Substitutions in a minibinder against sperm whale galectin

Target, galectin from Physeter macrocephalus: MAPSYSVPYTTPLPEGFEVGTVLRIRGVVNQEADRFHVNLMCSDETDSEIVLHFNPRLAESTVVINTMECGAWGSEERVLGGAFHRGQPFDLPTIAMHECFKVVVGDSESHEFIYRLPPKRARCLEVGGDVKLDLVKIF

Starting binder: EEEEEIEEKFFKFLRKNFNIFERAREIYKEKEAEEEAEEDEEEIFEGIAEAFKEAAKEEEEDAEEFIKEFEEFEEEIKENPFLRRTLKAIFGIR

Predicted complex (target, then binder):
Amino acid sequence: MAPSYSVPYTTPLPEGFEVGTVLRIRGVVNQEADRFHVNLMCSDETDSEIVLHFNPRLAESTVVINTMECGAWGSEERVLGGAFHRGQPFDLPTIAMHECFKVVVGDSESHEFIYRLPPKRARCLEVGGDVKLDLVKIF
Amino acid sequence: EEEEEIEEKFFKFLRKNFNIFERAREIYKEKEAEEEAEEDEEEIFEGIAEAFKEAAKEEEEDAEEFIKEFEEFEEEIKENPFLRRTLKAIFGIR
């Protein structure tokens, strides 16, 4: 049976998100999307710390990137514009480098998100919000 | 299905040799700082390939094997937008 990516989508990351890991997310932004997110989380619990919160906001034409530490959001990093448009497909990598995530936010534009929590603590991937998925793959 | 198999092989190679790719990024950035930024995609990926081969020679006693393995992917990289996007992101190319 072909894999189904019901949103919200959750999958475990049993070995964490090591340096050199590439996450591929391919999907389509909903026609009337407000926002969606991709979370690399330490556990599948509601109050889990979030190693990487990647949050395209269509209503604001902005990508917001952050962490959740000890029940609190960290300092937001904001990228205006981005590659995400209502009703449009996307196919984007997230790459774990030695000192940062490389997060693709445009066709030829990436953002360096310096690690605040060790990426190997990411044990759960979650995708939620106004998006349809057709591929989630970790290399 | 064949494309998926090649992608998996490439990313396995990338992860196994990520230190060489990071060194190649440094080499590429040094050369880019001395020159105007390239706009031609073919020239960009030729530069990435050169930087990788240079990095492999610096890092490995048996660099020839790593270079040959990388060369197996060069044509596929040119034909695959996701692979190109990934390499651009790693190398910090706009």

The site lay mostly on target strands, where V22, P93, I95, V104 and F139, with loop residue M97, formed a nonpolar surface bordered by charged E18, R24, D91, K102 and K137. The binder met it with helices 1 and 4. All structures and effects on binding came from computational prediction, and none was measured in a laboratory. Each mutant was built on and compared with the template, the best design up to that point.

The first mutant was R15->L + E22->H + F82->M. R15 had hydrogen-bonded to the target F139 backbone and E22 to target H98, while F82 lay against target R24, D91, L92 and P93. With these substitutions in place, predicted binding fell sharply. L15 and H22 lost their bonds to target backbone, and M82 reached only target R24 and P93. The missing hydrogen bonds may have contributed.

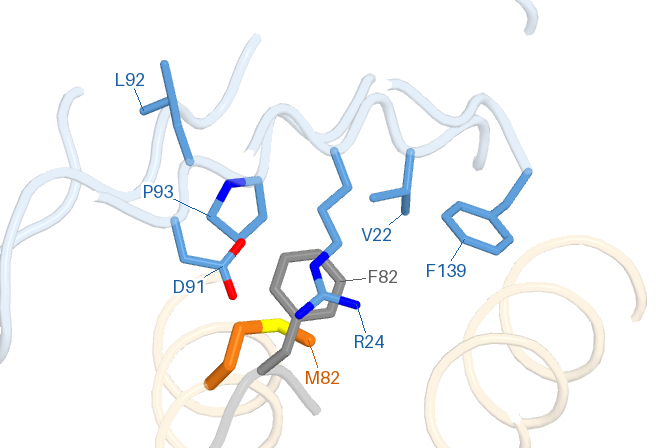
F82->M near target R24, D91, L92 and P93, with the old side chain gray, the new one orange and target residues blue. Throughout, dashed lines are the polar contacts of just the one model drawn; a bond that most other predictions lack is treated as absent in the text.

In F82->R + R94->K, the same ring was replaced along with a loop arginine that grazed target S108 and E109. This mutant greatly underperformed the template in modelled binding. R82 formed a salt bridge with target D91 but sat close to target R24, and K94 made no lasting contact. Repulsion and lost nonpolar packing probably outweighed the new bridge.

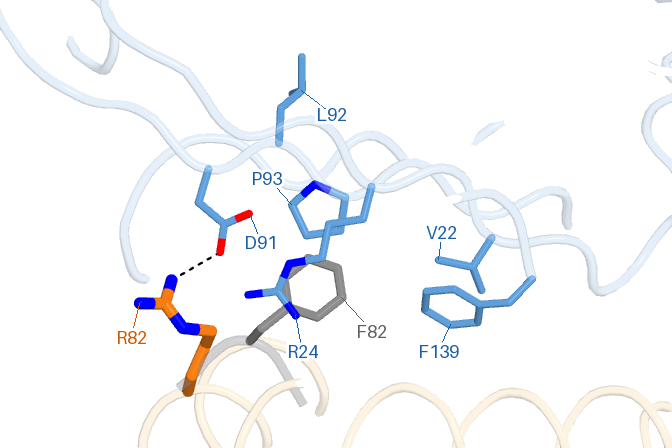
F82->R with target R24, D91 and P93.

Before E8->Y + A89->Q, E8 had paired with target K137, and the A89 backbone had bonded to target K102. Afterward, the binder was predicted to hold on more loosely than the template. Y8 traded its salt bridge for contact with target F139, while Q89 reached target I95, V104 and S110. The lost charge pair or a polar amide on a nonpolar surface could have been responsible.

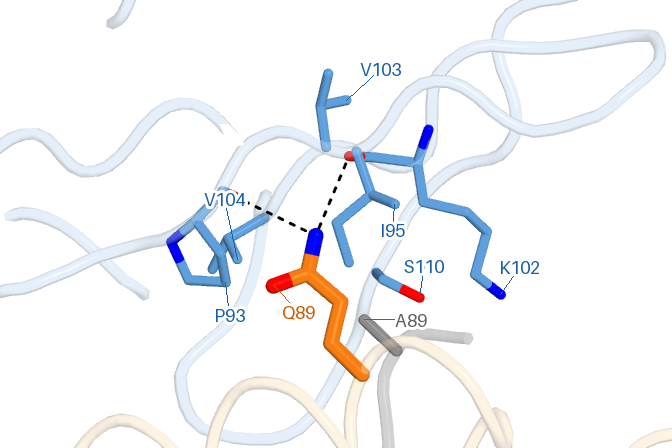
A89->Q with target I95, K102, V104 and S110.

E8->W + E22->F + G92->D changed the partners of target K137 and H98, plus a loop glycine near target K102. The model indicated impaired binding. W8 rested on target F139, F22 rested on target M97 and H98, and D92 paired with target K102. These gains apparently did not repay the polar bonds of the two glutamates.

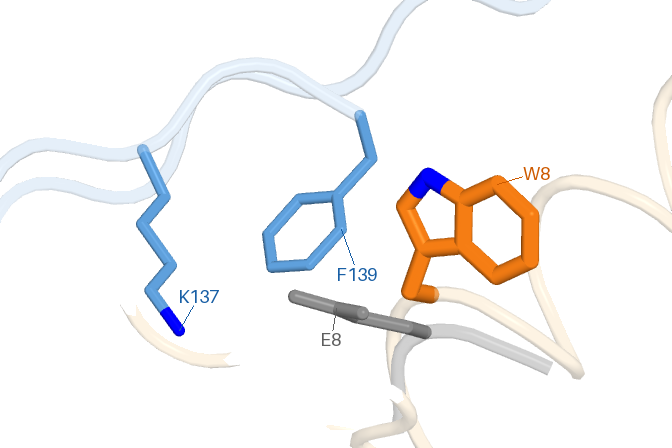
E8->W with target K137 and F139.

E7->G + L14->P replaced a glutamate paired with target R24 and a leucine that brushed target V22. The mutant was expected to bind far more weakly. Neither new residue kept a stable target contact. Glycine and proline both destabilize helices, so helix 1 may have suffered beyond losing a salt bridge.

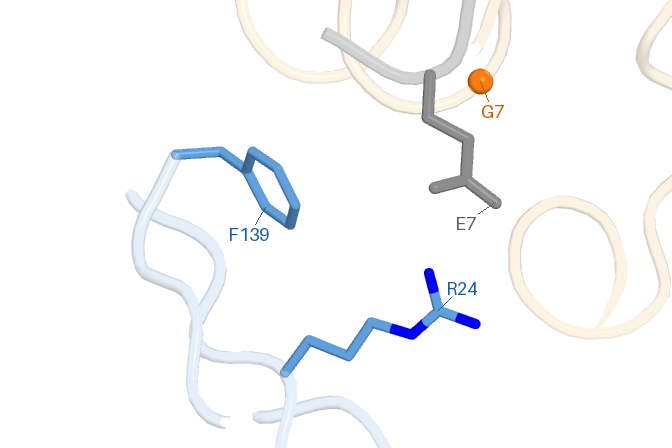
E7->G with target R24 and F139.

E7->D + F11->M + F82->L altered both partners of target R24 and the ring lying on target V22 and F139. Predicted affinity was about maintained, and the template was kept. D7 preserved the salt bridge, M11 touched target F139, and L82 touched target R24 and P93. Conserving charge and nonpolar character seemed sufficient in this combination, even without the rings.

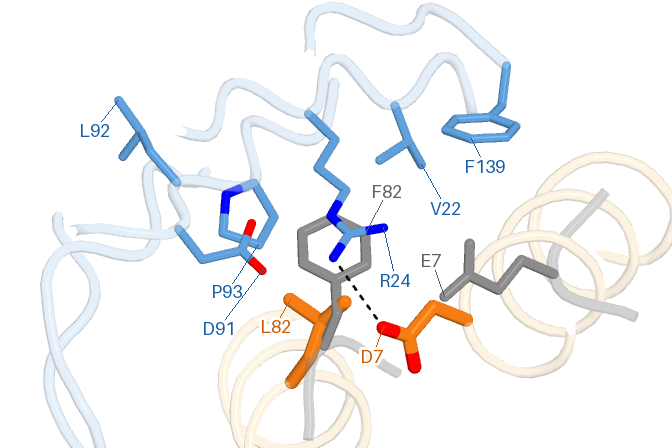
F82->L and E7->D with target R24, P93 and F139.

Next came E7->I + F11->W, where E7 had bridged to target R24 and F11 had covered target V22 and F139. With this pair in place, computed binding fell. W11 gained contact with target G20 and I95, but I7 could not pair with target R24, and binder E8 lost target K137. The charge pairs may have mattered more than the wider packing.

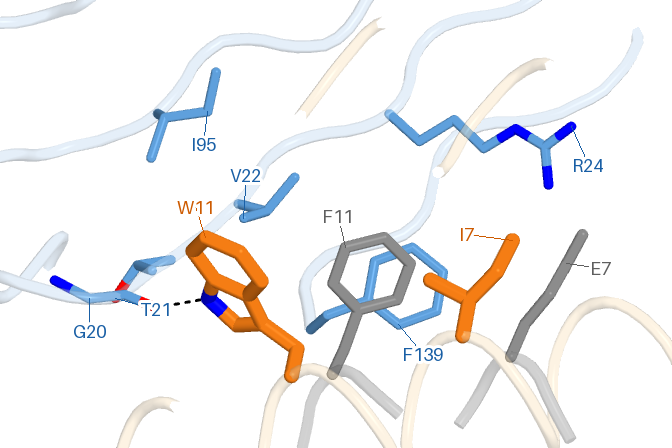
F11->W and E7->I with target G20, V22, R24, I95 and F139.

In R15->K + E22->D + P81->R, R15 had touched target G20 and F139, E22 had bonded to target H98, and P81 had no regular partner. This mutant outperformed the template in predicted binding and replaced it. K15 kept the bond to the target F139 backbone, adding a salt bridge to target E18 and a hydrogen bond to target T21. D22 still touched target H98, which now bonded to binder N19, while R81 made no stable contact. The lysine's polar network was a plausible cause, although it was not tested alone.

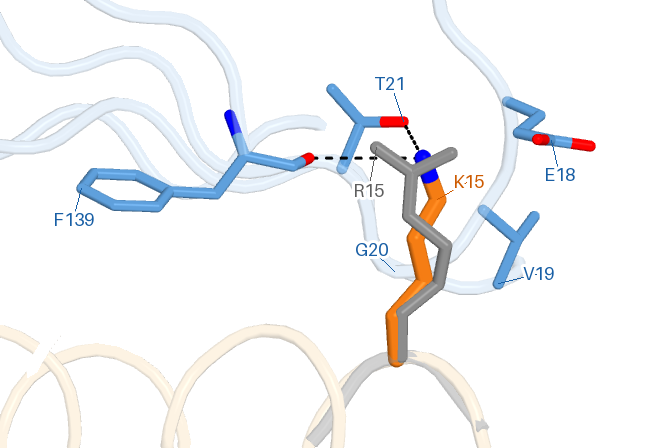
R15->K with target E18, G20, T21 and F139.

On the new template, K15->I + I90->F replaced that lysine and an isoleucine resting on target I95 and M97. The modelled binder then held on more loosely. F90 kept the same partners, but I15 touched only target G20. As with leucine earlier, a hydrocarbon side chain probably left this polar edge unsatisfied.

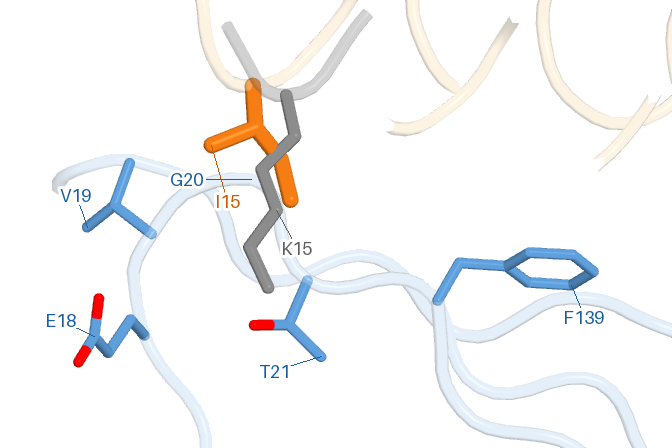
K15->I with target E18, G20, T21 and F139.

E8->D + T86->E changed a partner of target K137 and a threonine seated on target V22 and I95. The prediction was severely impaired binding. In a shifted pose, D8 paired with target R24 and K137, E86 touched target P93 instead, and binder E7 and K15 lost their salt bridges. A carboxylate was probably hard to accommodate at the nonpolar center.

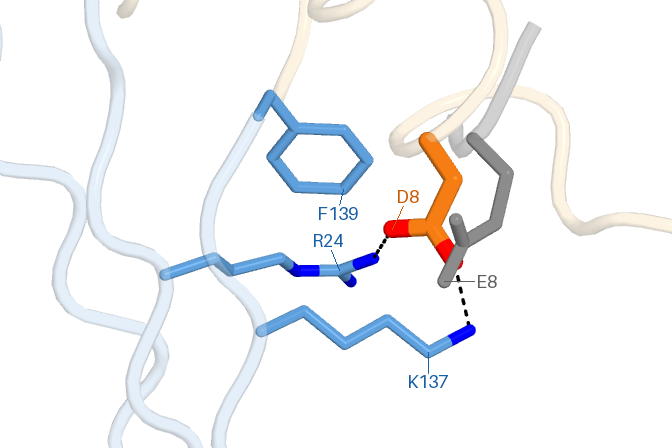
E8->D with target R24, K137 and F139, the old binder superimposed on the new pose.

F82->W + R94->K enlarged the ring on target R24, D91, L92 and P93 and changed a residue skimming target S108. The pair was expected to weaken binding. W82 hydrogen-bonded to target D91 but left L92, and binder K15 lost its bond to target F139. The bulkier ring may have disturbed the seating of helix 1.

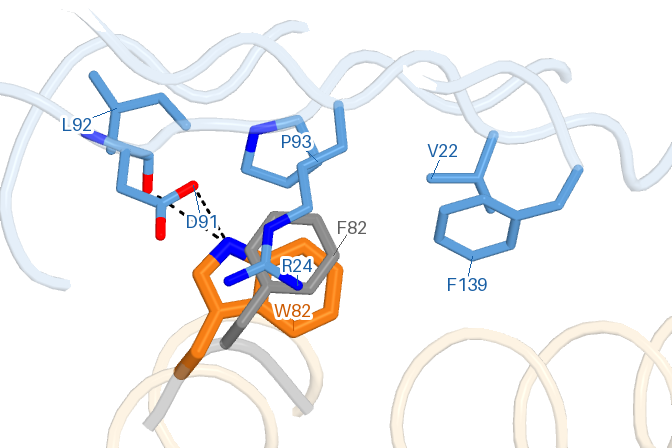
F82->W with target R24, D91, L92 and P93.

In E4->K + A89->L, E4 had paired with target K137 and the A89 backbone had bonded to target K102. Computed affinity was roughly maintained, and the template stayed. K4 lost the salt bridge, while L89 kept the backbone bond and spread over target P93, I95, K102 and V104. Binder T86 and I90 lost some packing, so gains and losses may have cancelled.

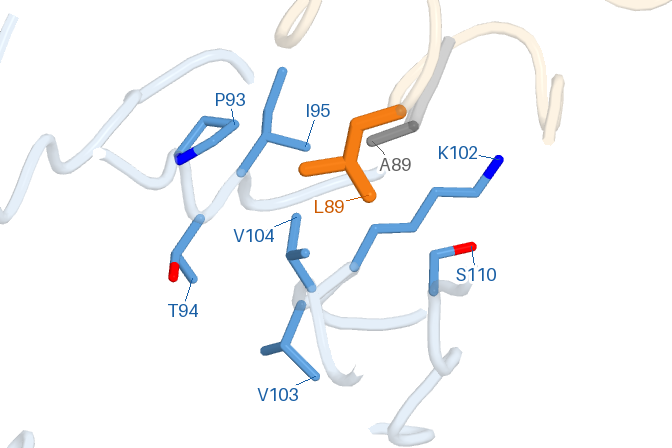
A89->L with target P93, I95, K102 and V104.

F11->L + I93->V trimmed the side chain on target V22 and F139 and a loop residue that grazed target S108. With both in place, predicted binding rose, and this mutant became the template. L11 and V93 kept the same partners, but binder F82 now reached target F139, and binder R85 bonded to the backbone of target G106 and D107. A smaller residue at 11 may have let helix 4 settle differently, though neither substitution was isolated.

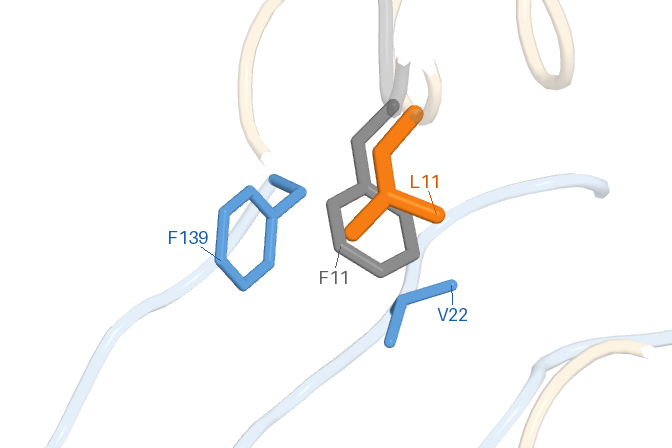
F11->L with target V22 and F139.

E39->Y + T86->V changed a loop residue outside the interface and the threonine on target V22 and I95. The mutant about matched the template in modelled binding and was not carried forward. Y39 found no partner, while V86 kept the threonine's contacts and added target P93. Unlike glutamate, valine is uncharged and shaped like threonine, which likely explained the tolerance.

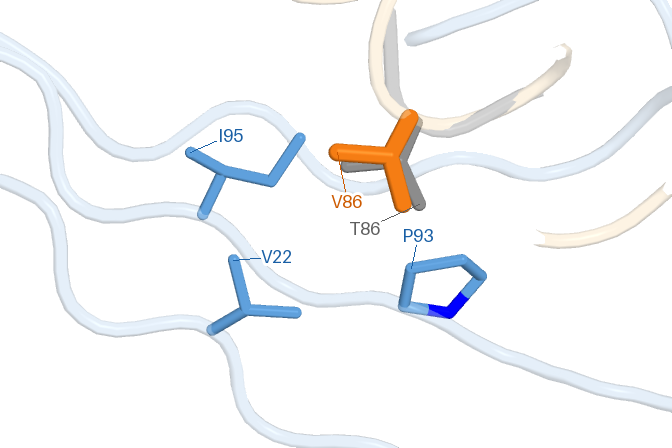
T86->V with target V22, P93 and I95.

Before F82->Y + I90->P, F82 had touched target R24, P93 and F139, and I90 had touched target I95 and M97. Afterward, the predicted hold was far looser than the template's. Y82 lost target F139, whereas P90 kept its neighbors. Proline may have strained helix 4, where R85 and K88 lost bonds to target D107 and S108, but the tyrosine could also have contributed.

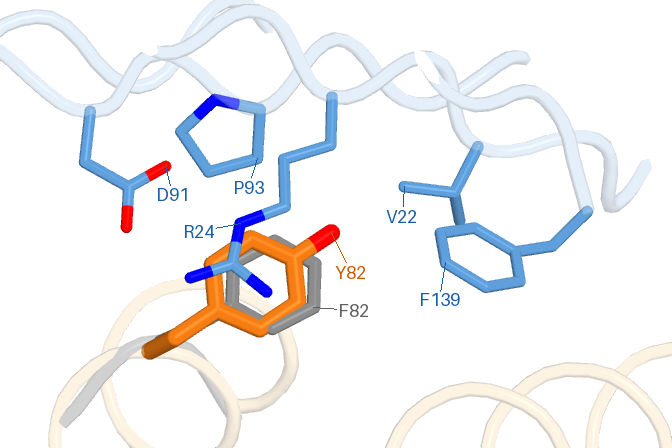
F82->Y with target R24, P93 and F139.

L14->A + F82->I + V93->I replaced the same ring, a leucine lightly touching target G20 and V22, and a valine near target S108. The model returned greatly impaired binding. A14 and I93 had no lasting contacts, I82 only brushed target R24, and binder K15 and R85 lost bonds to target backbone. Isoleucine, branched nearer the backbone than leucine, may have fitted poorly at 82, and alanine may have removed support at 14.

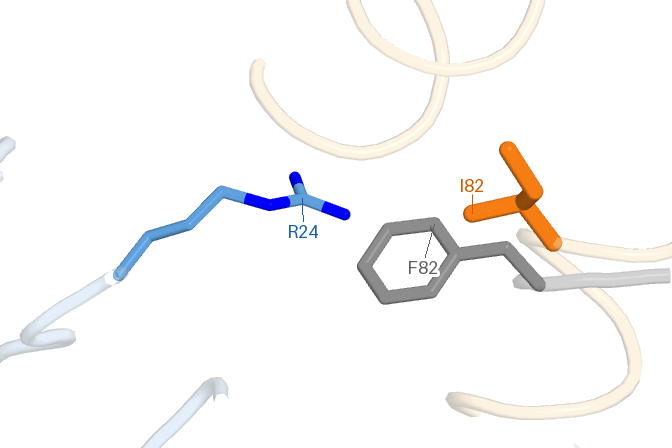
F82->I with target R24, the old binder superimposed on the new pose.

In N19->S + I90->V + R94->K, only I90 had steady partners, target I95 and M97. The set was expected to leave binding about as it was, and the template was retained. V90 reached both partners, S19 and K94 stayed clear, and binder K15 lost its bridge to target E18. A slightly smaller nonpolar residue seemed adequate at 90.

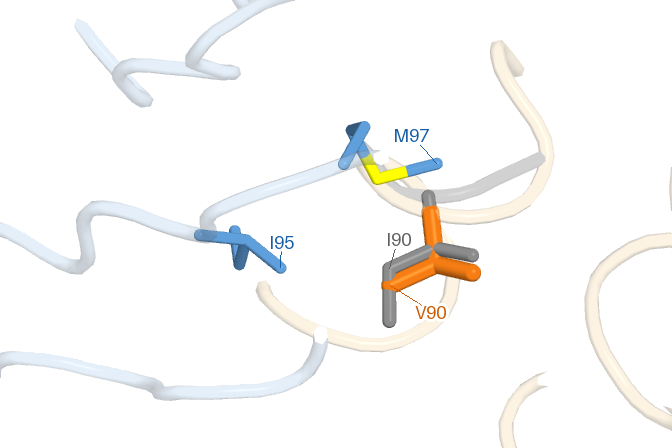
I90->V with target I95 and M97.

F18->L + R85->Q + I90->L changed that isoleucine, a ring on target V19, G20 and M97, and an arginine bonded to the backbone of target D91, G106 and D107. Predicted affinity decreased steeply. L90 kept its partners, but L18 scarcely reached target V19, and Q85 bonded only to target D107. Shorter reach at 18, 85 or both was the likely cause.

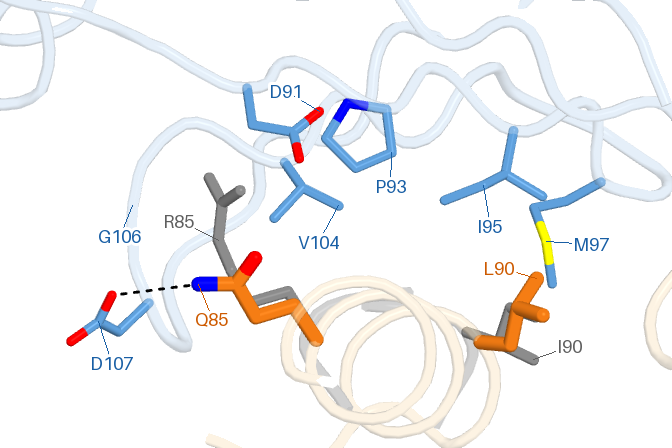
R85->Q and I90->L with target D91, I95, M97, G106 and D107.

F18->M + A49->K + I90->V altered both partners of target M97 and a helix 2 residue outside the interface. With these in place, computed binding stayed about level, and the template was unchanged. M18 lay on target V19, M97 and H98, V90 kept only target M97, and K49 made no stable contact. Methionine's length probably let it stand in for the ring.

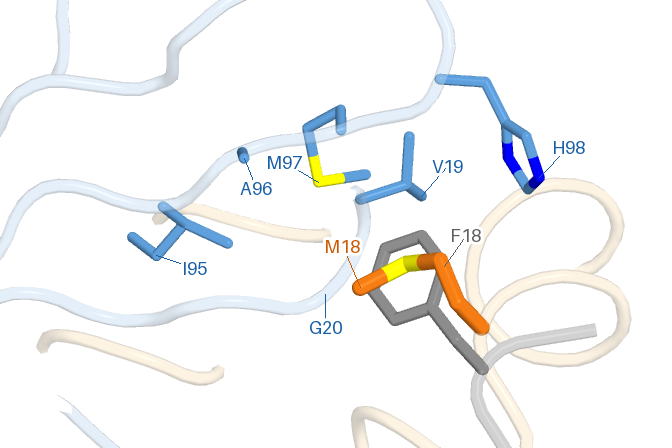
F18->M with target V19, G20, M97 and H98.

The best design carried F11->L + R15->K + E22->D + P81->R + I93->V. It was predicted to bind better than the starting binder, with a confidently modelled interface in which R81 also paired with target D107.

Final binder: EEEEEIEEKFLKFLKKNFNIFDRAREIYKEKEAEEEAEEDEEEIFEGIAEAFKEAAKEEEEDAEEFIKEFEEFEEEIKENRFLRRTLKAIFGVR

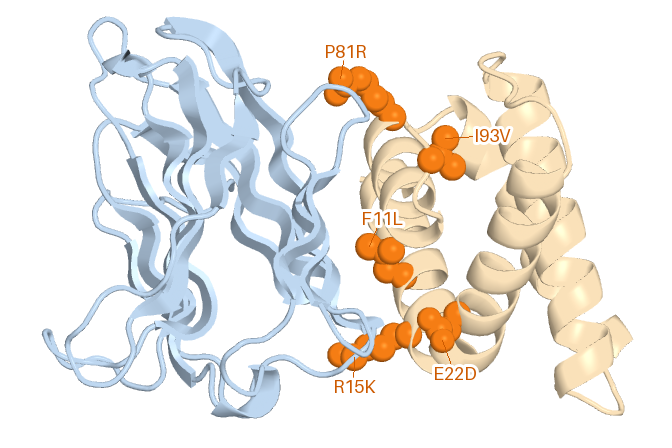
The final complex, with the target pale blue, the binder pale orange and side chains that differ from the start as orange spheres.

Overall, the predictions favored moderately sized, uncharged side chains over the target's nonpolar center, although every preference was inferred from combined substitutions. On the binder, that meant leucine at 11 against target V22 and F139, phenylalanine or methionine at 18 against target V19 and M97, and phenylalanine at 82 against target R24 and P93, with leucine tolerated. Near target I95, binder position 86 accepted threonine or valine, 89 alanine or leucine, and 90 isoleucine or valine.

At the rim, the predictions favored acidic binder residues at 7 and 8 for target R24 and K137, lysine at 15 for target E18, T21 and the F139 backbone, and arginine at 85 for the backbone of target D91, G106 and D107. They disfavored mutants that exchanged these polar bonds for nonpolar bulk, placed charge at 82 or 86, put tryptophan at 11 or 82, or introduced proline within either contacting helix.